Changing a nanobody's side chains against a fungal DUF1330 protein

The target was a DUF1330 domain-containing protein from Pleosporales, possibly a single domain of it. Its site combined helices, strands and a loop, with hydrophobic side chains interspersed among polar ones. All structures and outcomes here were computed, so the effects on binding, however reasonable, remain unmeasured predictions.

Target sequence: MPCLPINYTALAEASKSFDPTTPIYMLNLLKYRPQATYLPEHAALAGEPCTGPDAWHRYVTALGPLLPTGAARFFVGNVVAEAVVPKGESWDVVGINVYPSLDAFRKMVESRQYQEGAMPHRLAALEDFRLVVLDKLEF

Starting nanobody: QVQLAESGGGLVQPGGSLRLSCSASGGSFKIFSMGWYRQAPGKQRELVASIKLDESGTTNYADSVKGRFTISRDNVEKRVYLEMNNLKPEDTAVYYCNAEDMLWFYWGQGTQVTVSS

Co-folded model of the target and the binder:
């Protein structure tokens, strides 16, 4: 299934047992649309026609002011090759961002400002998307 | 990783002027824009001014600062300036530099601007 909405129920369940003081690492896998495609109900935000990467940048712009203190980029890379993936699966970018807590991330993505102002750009930009909450294992 | 360094904050009387500076260093991606937000106690961060680092140099200002504040850039040094003139008590806030690349929005640590008698 390509780009699905955020599973808010899964996040809420995880928050019941995950240490609220522990930073989380948010894995992102991005597959851009060639051209951004806004849902009809998001037409007011569509602006001028643009590429998927351009709409992703609109998402970054909208997201920036909503970021909790302590949020930061941990890692980002272009995909060079998929050595082992299911048939037909491919990705453009893999990123990992750190957030100070799961609840800080939840507050951001559950906010009206995110859902109305940022999320439409993310949905328009991406053909496919993965968003996975990790903790960091120390060794 | 993009690192932002801010300077130029301080205490000034109403009607005075200050110049904020911010430089961006590090990172592998082109910085598309830089700018300033501010946050007064008990309020949300609000955009003050932004400037694109492409050939256009397009600027954007909050209505409350138009005509008083000027943002400018040095693309070679990846630096932006905010000239703040005719400062008012309502301009008192922590001023945060920001920068954007294609994939992330970076925040500085903030510099305090205080406008009072």
């Amino acid at each position: 299934m390509p780009c699905l909405p955020i599973n808010y129920t899964a996040l809420a369940e995880a928050s019941k047992s995950f240490d609220p003081t522990t930073p989380i690492y948010m894995l992102n896998l991005l597959k851009y649309r060639p051209q951004a495609t806004y849902l009809p109900e998001h037409a007011a935000l569509a602006g001028e026609p643009c590429t998927g990467p351009d709409a992703w940048h609109r998402y970054v712009t909208a997201l920036g002011p909503l970021l909790p203190t302590g949020a930061a980029r941990f890692f980002v890379g272009n995909v060079v090759a998929e050595a082992v993936v299911p048939k037909g699966e491919s990705w453009d970018v893999v990123g990992i961002n750190v957030y100070p807590s799961l609840d800080a991330f939840r507050k951001m993505v559950e906010s009206r400002q995110y859902q109305e102002g940022a999320m439409p750009h993310r949905l328009a930009a991406l053909e496919d998307f993965r968003l996975v909450v990790l903790d960091k294992l120390e060794f | 990783q993009v690192q932002l360094a801010e300077s130029g904050g301080g205490l000034v009387q109403p009607g005075g002027s200050l110049r904020l500076s911010c430089s961006a260093s590090g990172g592998s991606f082109k910085i598309f824009s830089m700018g300033w937000y501010r946050q007064a106690p008990g309020k949300q961060r609000e955009l003050v001014a932004s400037i694109k680092l492409d050939e256009s140099g397009t600027t954007n200002y909050a209505d409350s600062v138009k005509g008083r504040f000027t943002i400018s850039r040095d693309n070679v040094e990846k630096r932006v300036y905010l000239e703040m003139n005719n400062l008012k008590p309502e301009d008192t806030a922590v001023y945060y530099c920001n920068a954007e690349d294609m994939l992330w929005f970076y925040w500085g640590q903030g510099t305090q601007v205080t406008v009072s008698s």

Numbering is sequential along each chain, rather than by an antibody scheme. The nanobody met the target mainly through its CDR3 loop, helped by CDR1 and the framework. Each mutant was made from the best design so far and compared with it.

The first change, F29L, replaced a CDR1 phenylalanine that rested on the target's Val76. It came out ahead in the prediction and was kept. Leu29 only brushed the target's Arg73, so the contacts did not explain the gain.

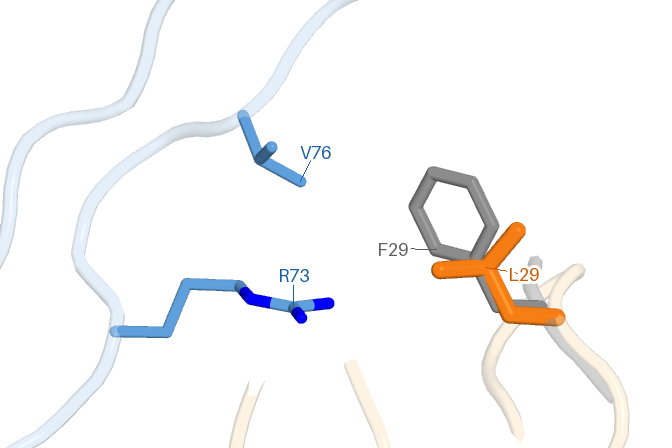
F29L near the target's Arg73 and Val76, with the old side chain gray, the new one orange and target residues blue. These views use one predicted model apiece and draw its polar contacts as dashes; the discussion ignores those that don't recur across predictions.

In CDR3, F105M replaced a ring lying against the target's helical Gly64 and Pro65. The change was predicted to be tolerated, without benefit, and was not kept. Met105 preserved those contacts and reached Thr61, suggesting that a flexible hydrophobic chain could cover the same surface.

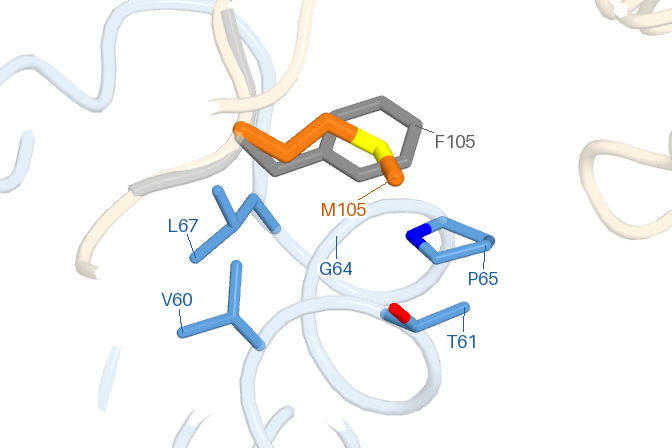
F105M with the target's Thr61, Gly64 and Pro65.

D101N removed the charge from a CDR3 aspartate that formed a salt bridge with the target's Arg73. This mutant came out behind in the prediction. Asn101 merely grazed the target's His57 and Val60. Arg73 gained a hydrogen bond to the binder's Leu103 backbone but lost one to Tyr106, and the missing charge pair probably mattered.

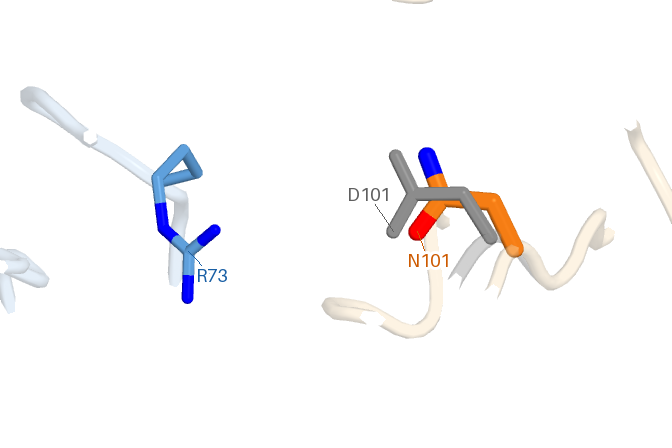
D101N beside the target's Arg73.

M102R put arginine where a CDR3 methionine touched the target's Pro53 and His57. The prediction was essentially unchanged, and methionine stayed. Arg102 skimmed the target's Trp56, His57, Val60 and Asn78, hinting that methionine's packing was dispensable.

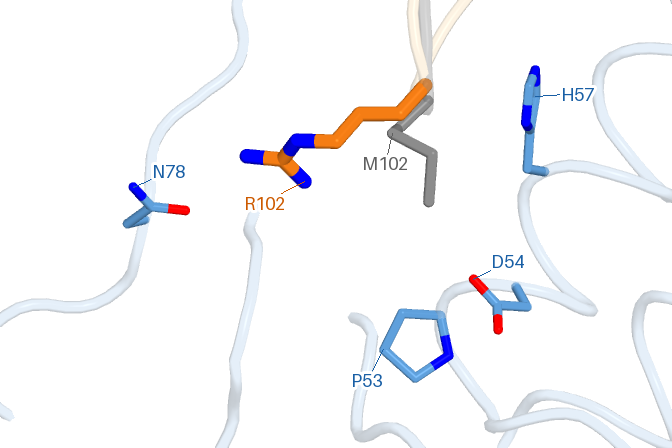
M102R near the target's Pro53, His57 and Asn78.

E100N shortened and neutralized a CDR3 glutamate hydrogen-bonded to the target's His57 and Thr61. It was predicted to be damaging. Asn100 held only the bond to Thr61, perhaps lacking the reach or charge to engage His57 as well.

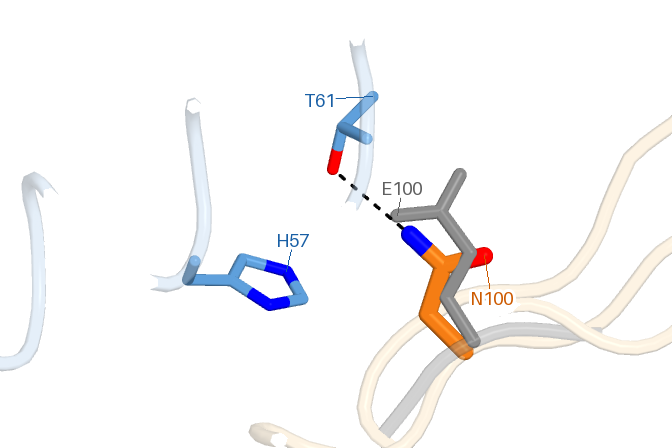
E100N with the target's His57 and Thr61.

F105Q exchanged the ring over the target's Gly64 and Pro65 for an amide. The mutant fell far behind in the prediction. Gln105 hydrogen-bonded to the backbone of the target's Val60 and Thr61 but left Pro65, while the binder's Trp107 lost its bond to the Gly64 backbone. New hydrogen bonds apparently could not replace the original fit.

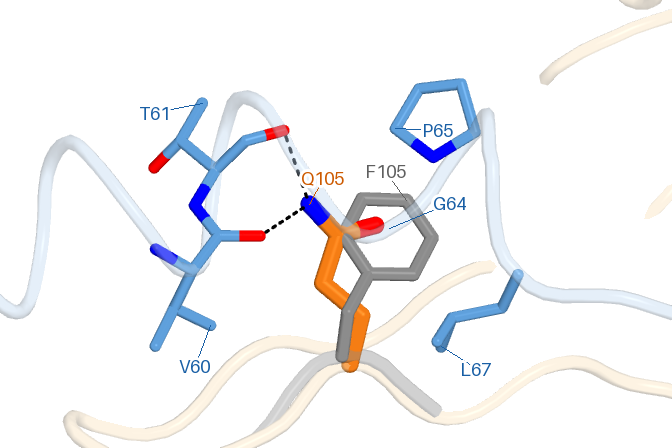
F105Q with the target's Val60, Thr61, Gly64 and Pro65.

L103R replaced a CDR3 leucine in light contact with the target's Tyr32, Trp56, Val60, Arg73, Val76 and Val93. The predicted damage was severe, and no reliable binding arrangement emerged. A positive charge probably suited neither these largely hydrophobic surroundings nor nearby Arg73.

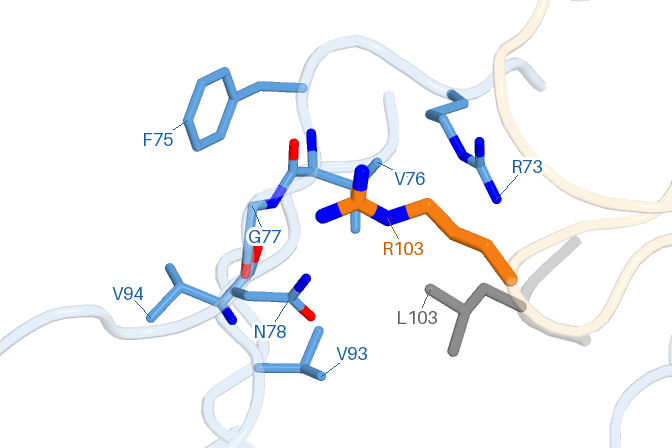
L103R laid onto the earlier design's pose, near the target's Arg73, Val76 and Val93.

L103I+F105H changed both that loosely fitting leucine and the ring over the target's Gly64 and Pro65. The pair came out far behind in the prediction. Ile103 rested on the target's Val76, while His105 bonded to the Val60 backbone and left Pro65. The binder's Trp107 again lost its hydrogen bond. This resembled F105Q, but neither change was tested alone.

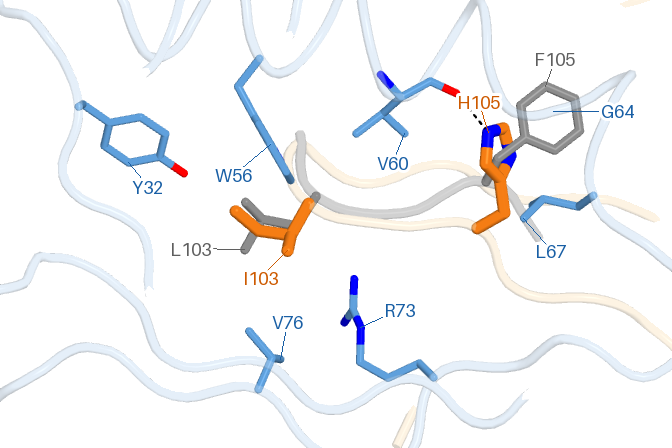
L103I+F105H with the target's Val60, Gly64, Leu67 and Val76.

W104V shrank a CDR3 tryptophan nestled against the target's Leu67, Ala71, Ala72, Arg73 and Asn97. It was predicted to be highly damaging, leaving the nanobody without a dependable placement. Valine was presumably too small to span the loop and strands that the broad indole ring had covered.

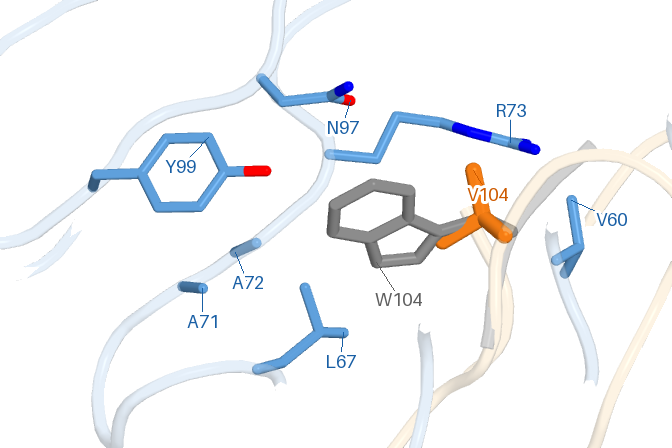
W104V laid onto the earlier design's pose, near the target's Leu67, Ala71, Arg73 and Asn97.

F105L placed a branched hydrophobic chain where the ring met the target's Gly64 and Pro65. It came out well behind in the prediction, by a large margin. Leu105 turned to the target's Val60, Leu63 and Leu67, and the binder's framework residues Tyr37 and Trp107 lost their contacts with Pro65 and Gly64, respectively. Since methionine had been tolerated, shape seemed to matter alongside hydrophobicity.

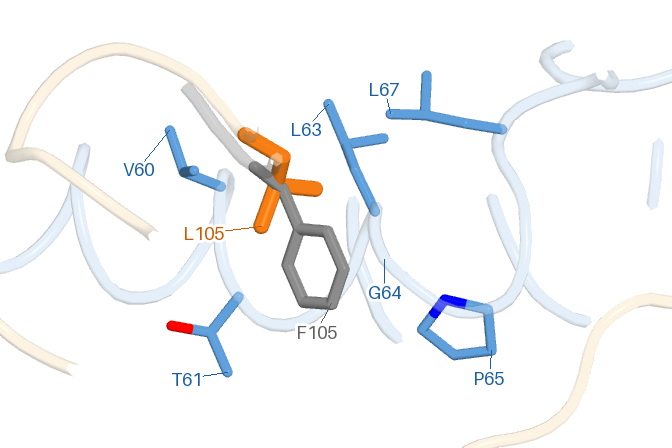
F105L with the target's Val60, Leu63, Gly64, Pro65 and Leu67.

Y106E replaced a CDR3 tyrosine hydrogen-bonded to the target's Arg73. The prediction hardly moved, so tyrosine remained. Glu106 made no lasting target contact, suggesting that the original bond contributed little. An acid near an arginine did not guarantee a salt bridge.

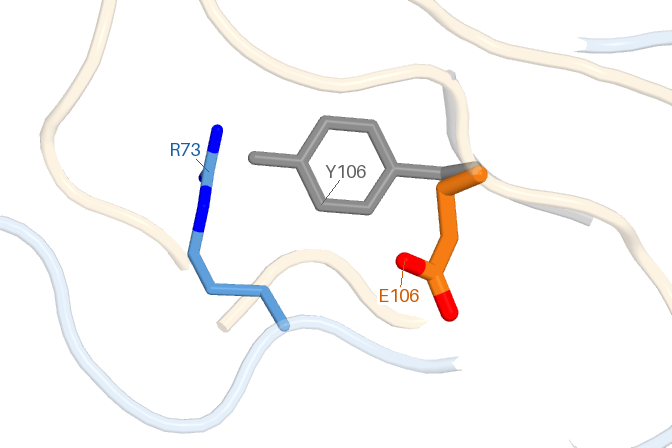
Y106E near the target's Arg73.

D101T+M102E altered the aspartate paired with the target's Arg73 and the methionine against Pro53 and His57. Together they were predicted to be severely damaging, and the complex could not be modelled with confidence. Losing the salt bridge was a plausible cause, given D101N, although Glu102 could also have contributed.

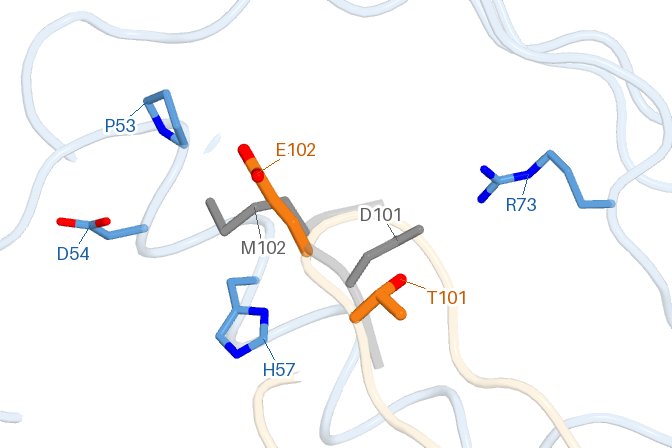
D101T+M102E with the target's Pro53, Asp54, His57 and Arg73.

D101E lengthened the acidic partner of the target's Arg73 by one carbon. The mutant came out behind in the prediction. Glu101 still formed the salt bridge, so the contacts offered no explanation. Aspartate's shorter, less flexible chain may simply have fitted better.

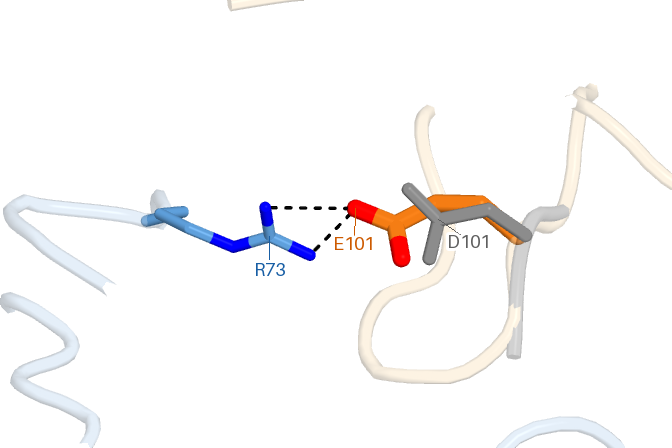
D101E beside the target's Arg73.

F105Y added a hydroxyl to the ring facing the target's Gly64 and Pro65. It was predicted to be tolerated, about level with phenylalanine, which stayed. Tyr105 retained both contacts, as methionine had, probably explaining the tolerance. Elsewhere, the binder's Arg45 bonded to the target's Leu67 backbone, and Trp107 packed less against Gly64.

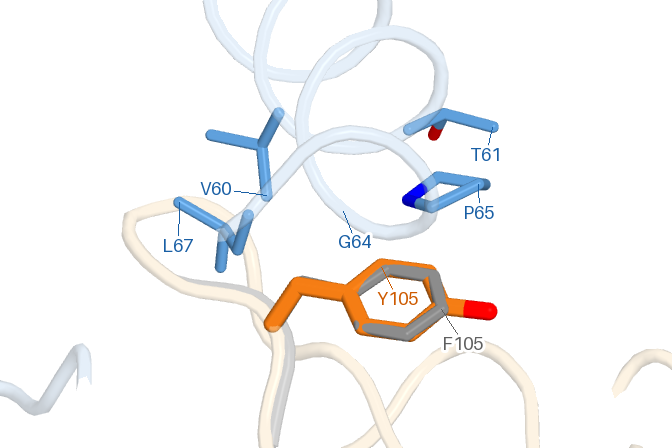
F105Y with the target's Gly64, Pro65 and Leu67.

Back in CDR1, F32L replaced a phenylalanine leaning on the target's His57. The change was predicted to be advantageous and joined F29L in the best design so far. Leu32 touched the same histidine, so any better fit was not evident from the contacts.

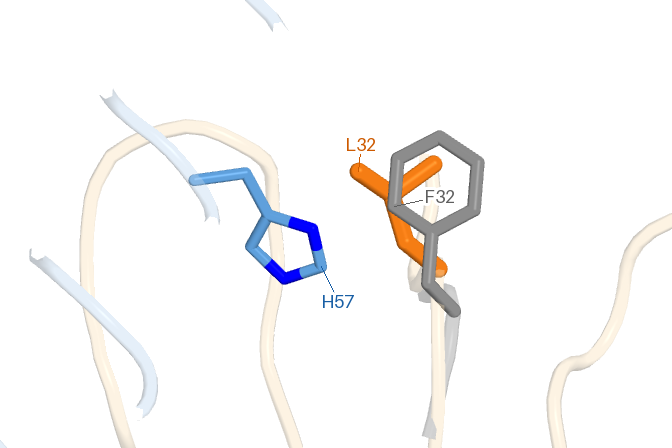
F32L beside the target's His57.

M102Q+L103F changed the methionine against the target's Pro53 and His57 and the leucine that loosely touched the hydrophobic patch around Trp56. This mutant came out far ahead in the prediction, and both changes were kept. Gln102 hydrogen-bonded to the target's Tyr32 and the Pro53 backbone, while Phe103 settled against Trp56, Val76 and Val93. The amide likely found suitable polar partners and the larger ring likely filled spare room, but their shares of the gain could not be separated.

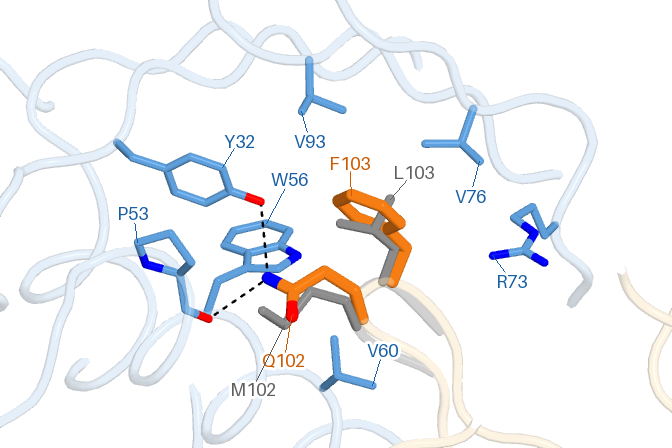
M102Q+L103F with the target's Tyr32, Pro53, Trp56, Val76 and Val93.

E100L+F105D replaced the glutamate bonded to the target's His57 and Thr61 and the ring that by then covered Thr61, Gly64 and Pro65. The prediction put it far behind, with no trustworthy bound arrangement. Leucine could not make glutamate's side-chain hydrogen bonds, and aspartate brought charge to a mostly nonpolar surface. Either could have been responsible.

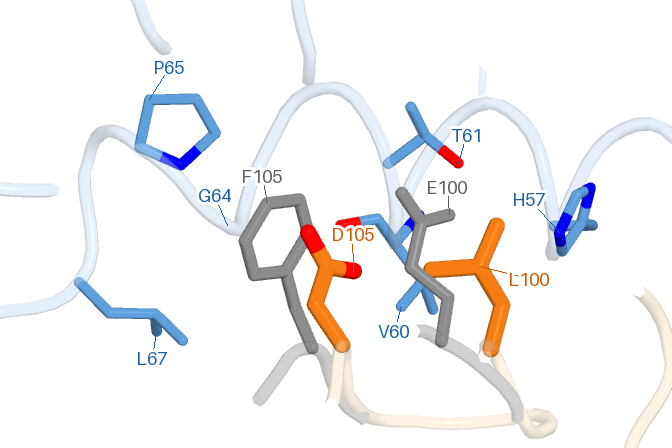
E100L+F105D with the target's His57, Thr61, Gly64 and Pro65.

The best design overall was F29L+F32L+M102Q+L103F. It came out far ahead of the starting nanobody in the prediction, with a confidently modelled interface.

Final nanobody: QVQLAESGGGLVQPGGSLRLSCSASGGSLKILSMGWYRQAPGKQRELVASIKLDESGTTNYADSVKGRFTISRDNVEKRVYLEMNNLKPEDTAVYYCNAEDQFWFYWGQGTQVTVSS

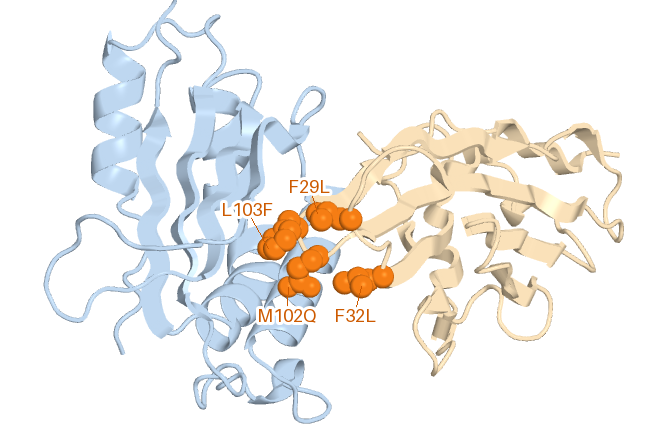
The final complex, with the target pale blue, the binder pale orange and side chains that differ from the start as orange spheres.

Against this target, the predictions favored a CDR3 combining large hydrophobic side chains with well-placed polar ones. The binder's Trp104 supplied a broad ring against the target's Leu67, Ala71 and Arg73. At binder position 105, phenylalanine, tyrosine or methionine covered the target's Gly64 and Pro65, where the framework's Tyr37 and Trp107 also rested. The binder's Glu100 was preferred for reaching the target's His57 and Thr61, and Asp101 for pairing with Arg73. Gln102 and Phe103 were favored as a pair, with the amide toward the target's Tyr32 and Pro53 and the ring among Trp56, Val76 and Val93. In CDR1, leucine was preferred to phenylalanine at 29 and 32, while CDR3 position 106 appeared permissive.

The predictions disfavored a much smaller residue at binder position 104, a positive charge at 103, a shorter neutral residue at 100, and either neutralizing or lengthening Asp101. At 105, they argued against side chains that abandoned the target's Pro65, even those that were hydrophobic or made new hydrogen bonds.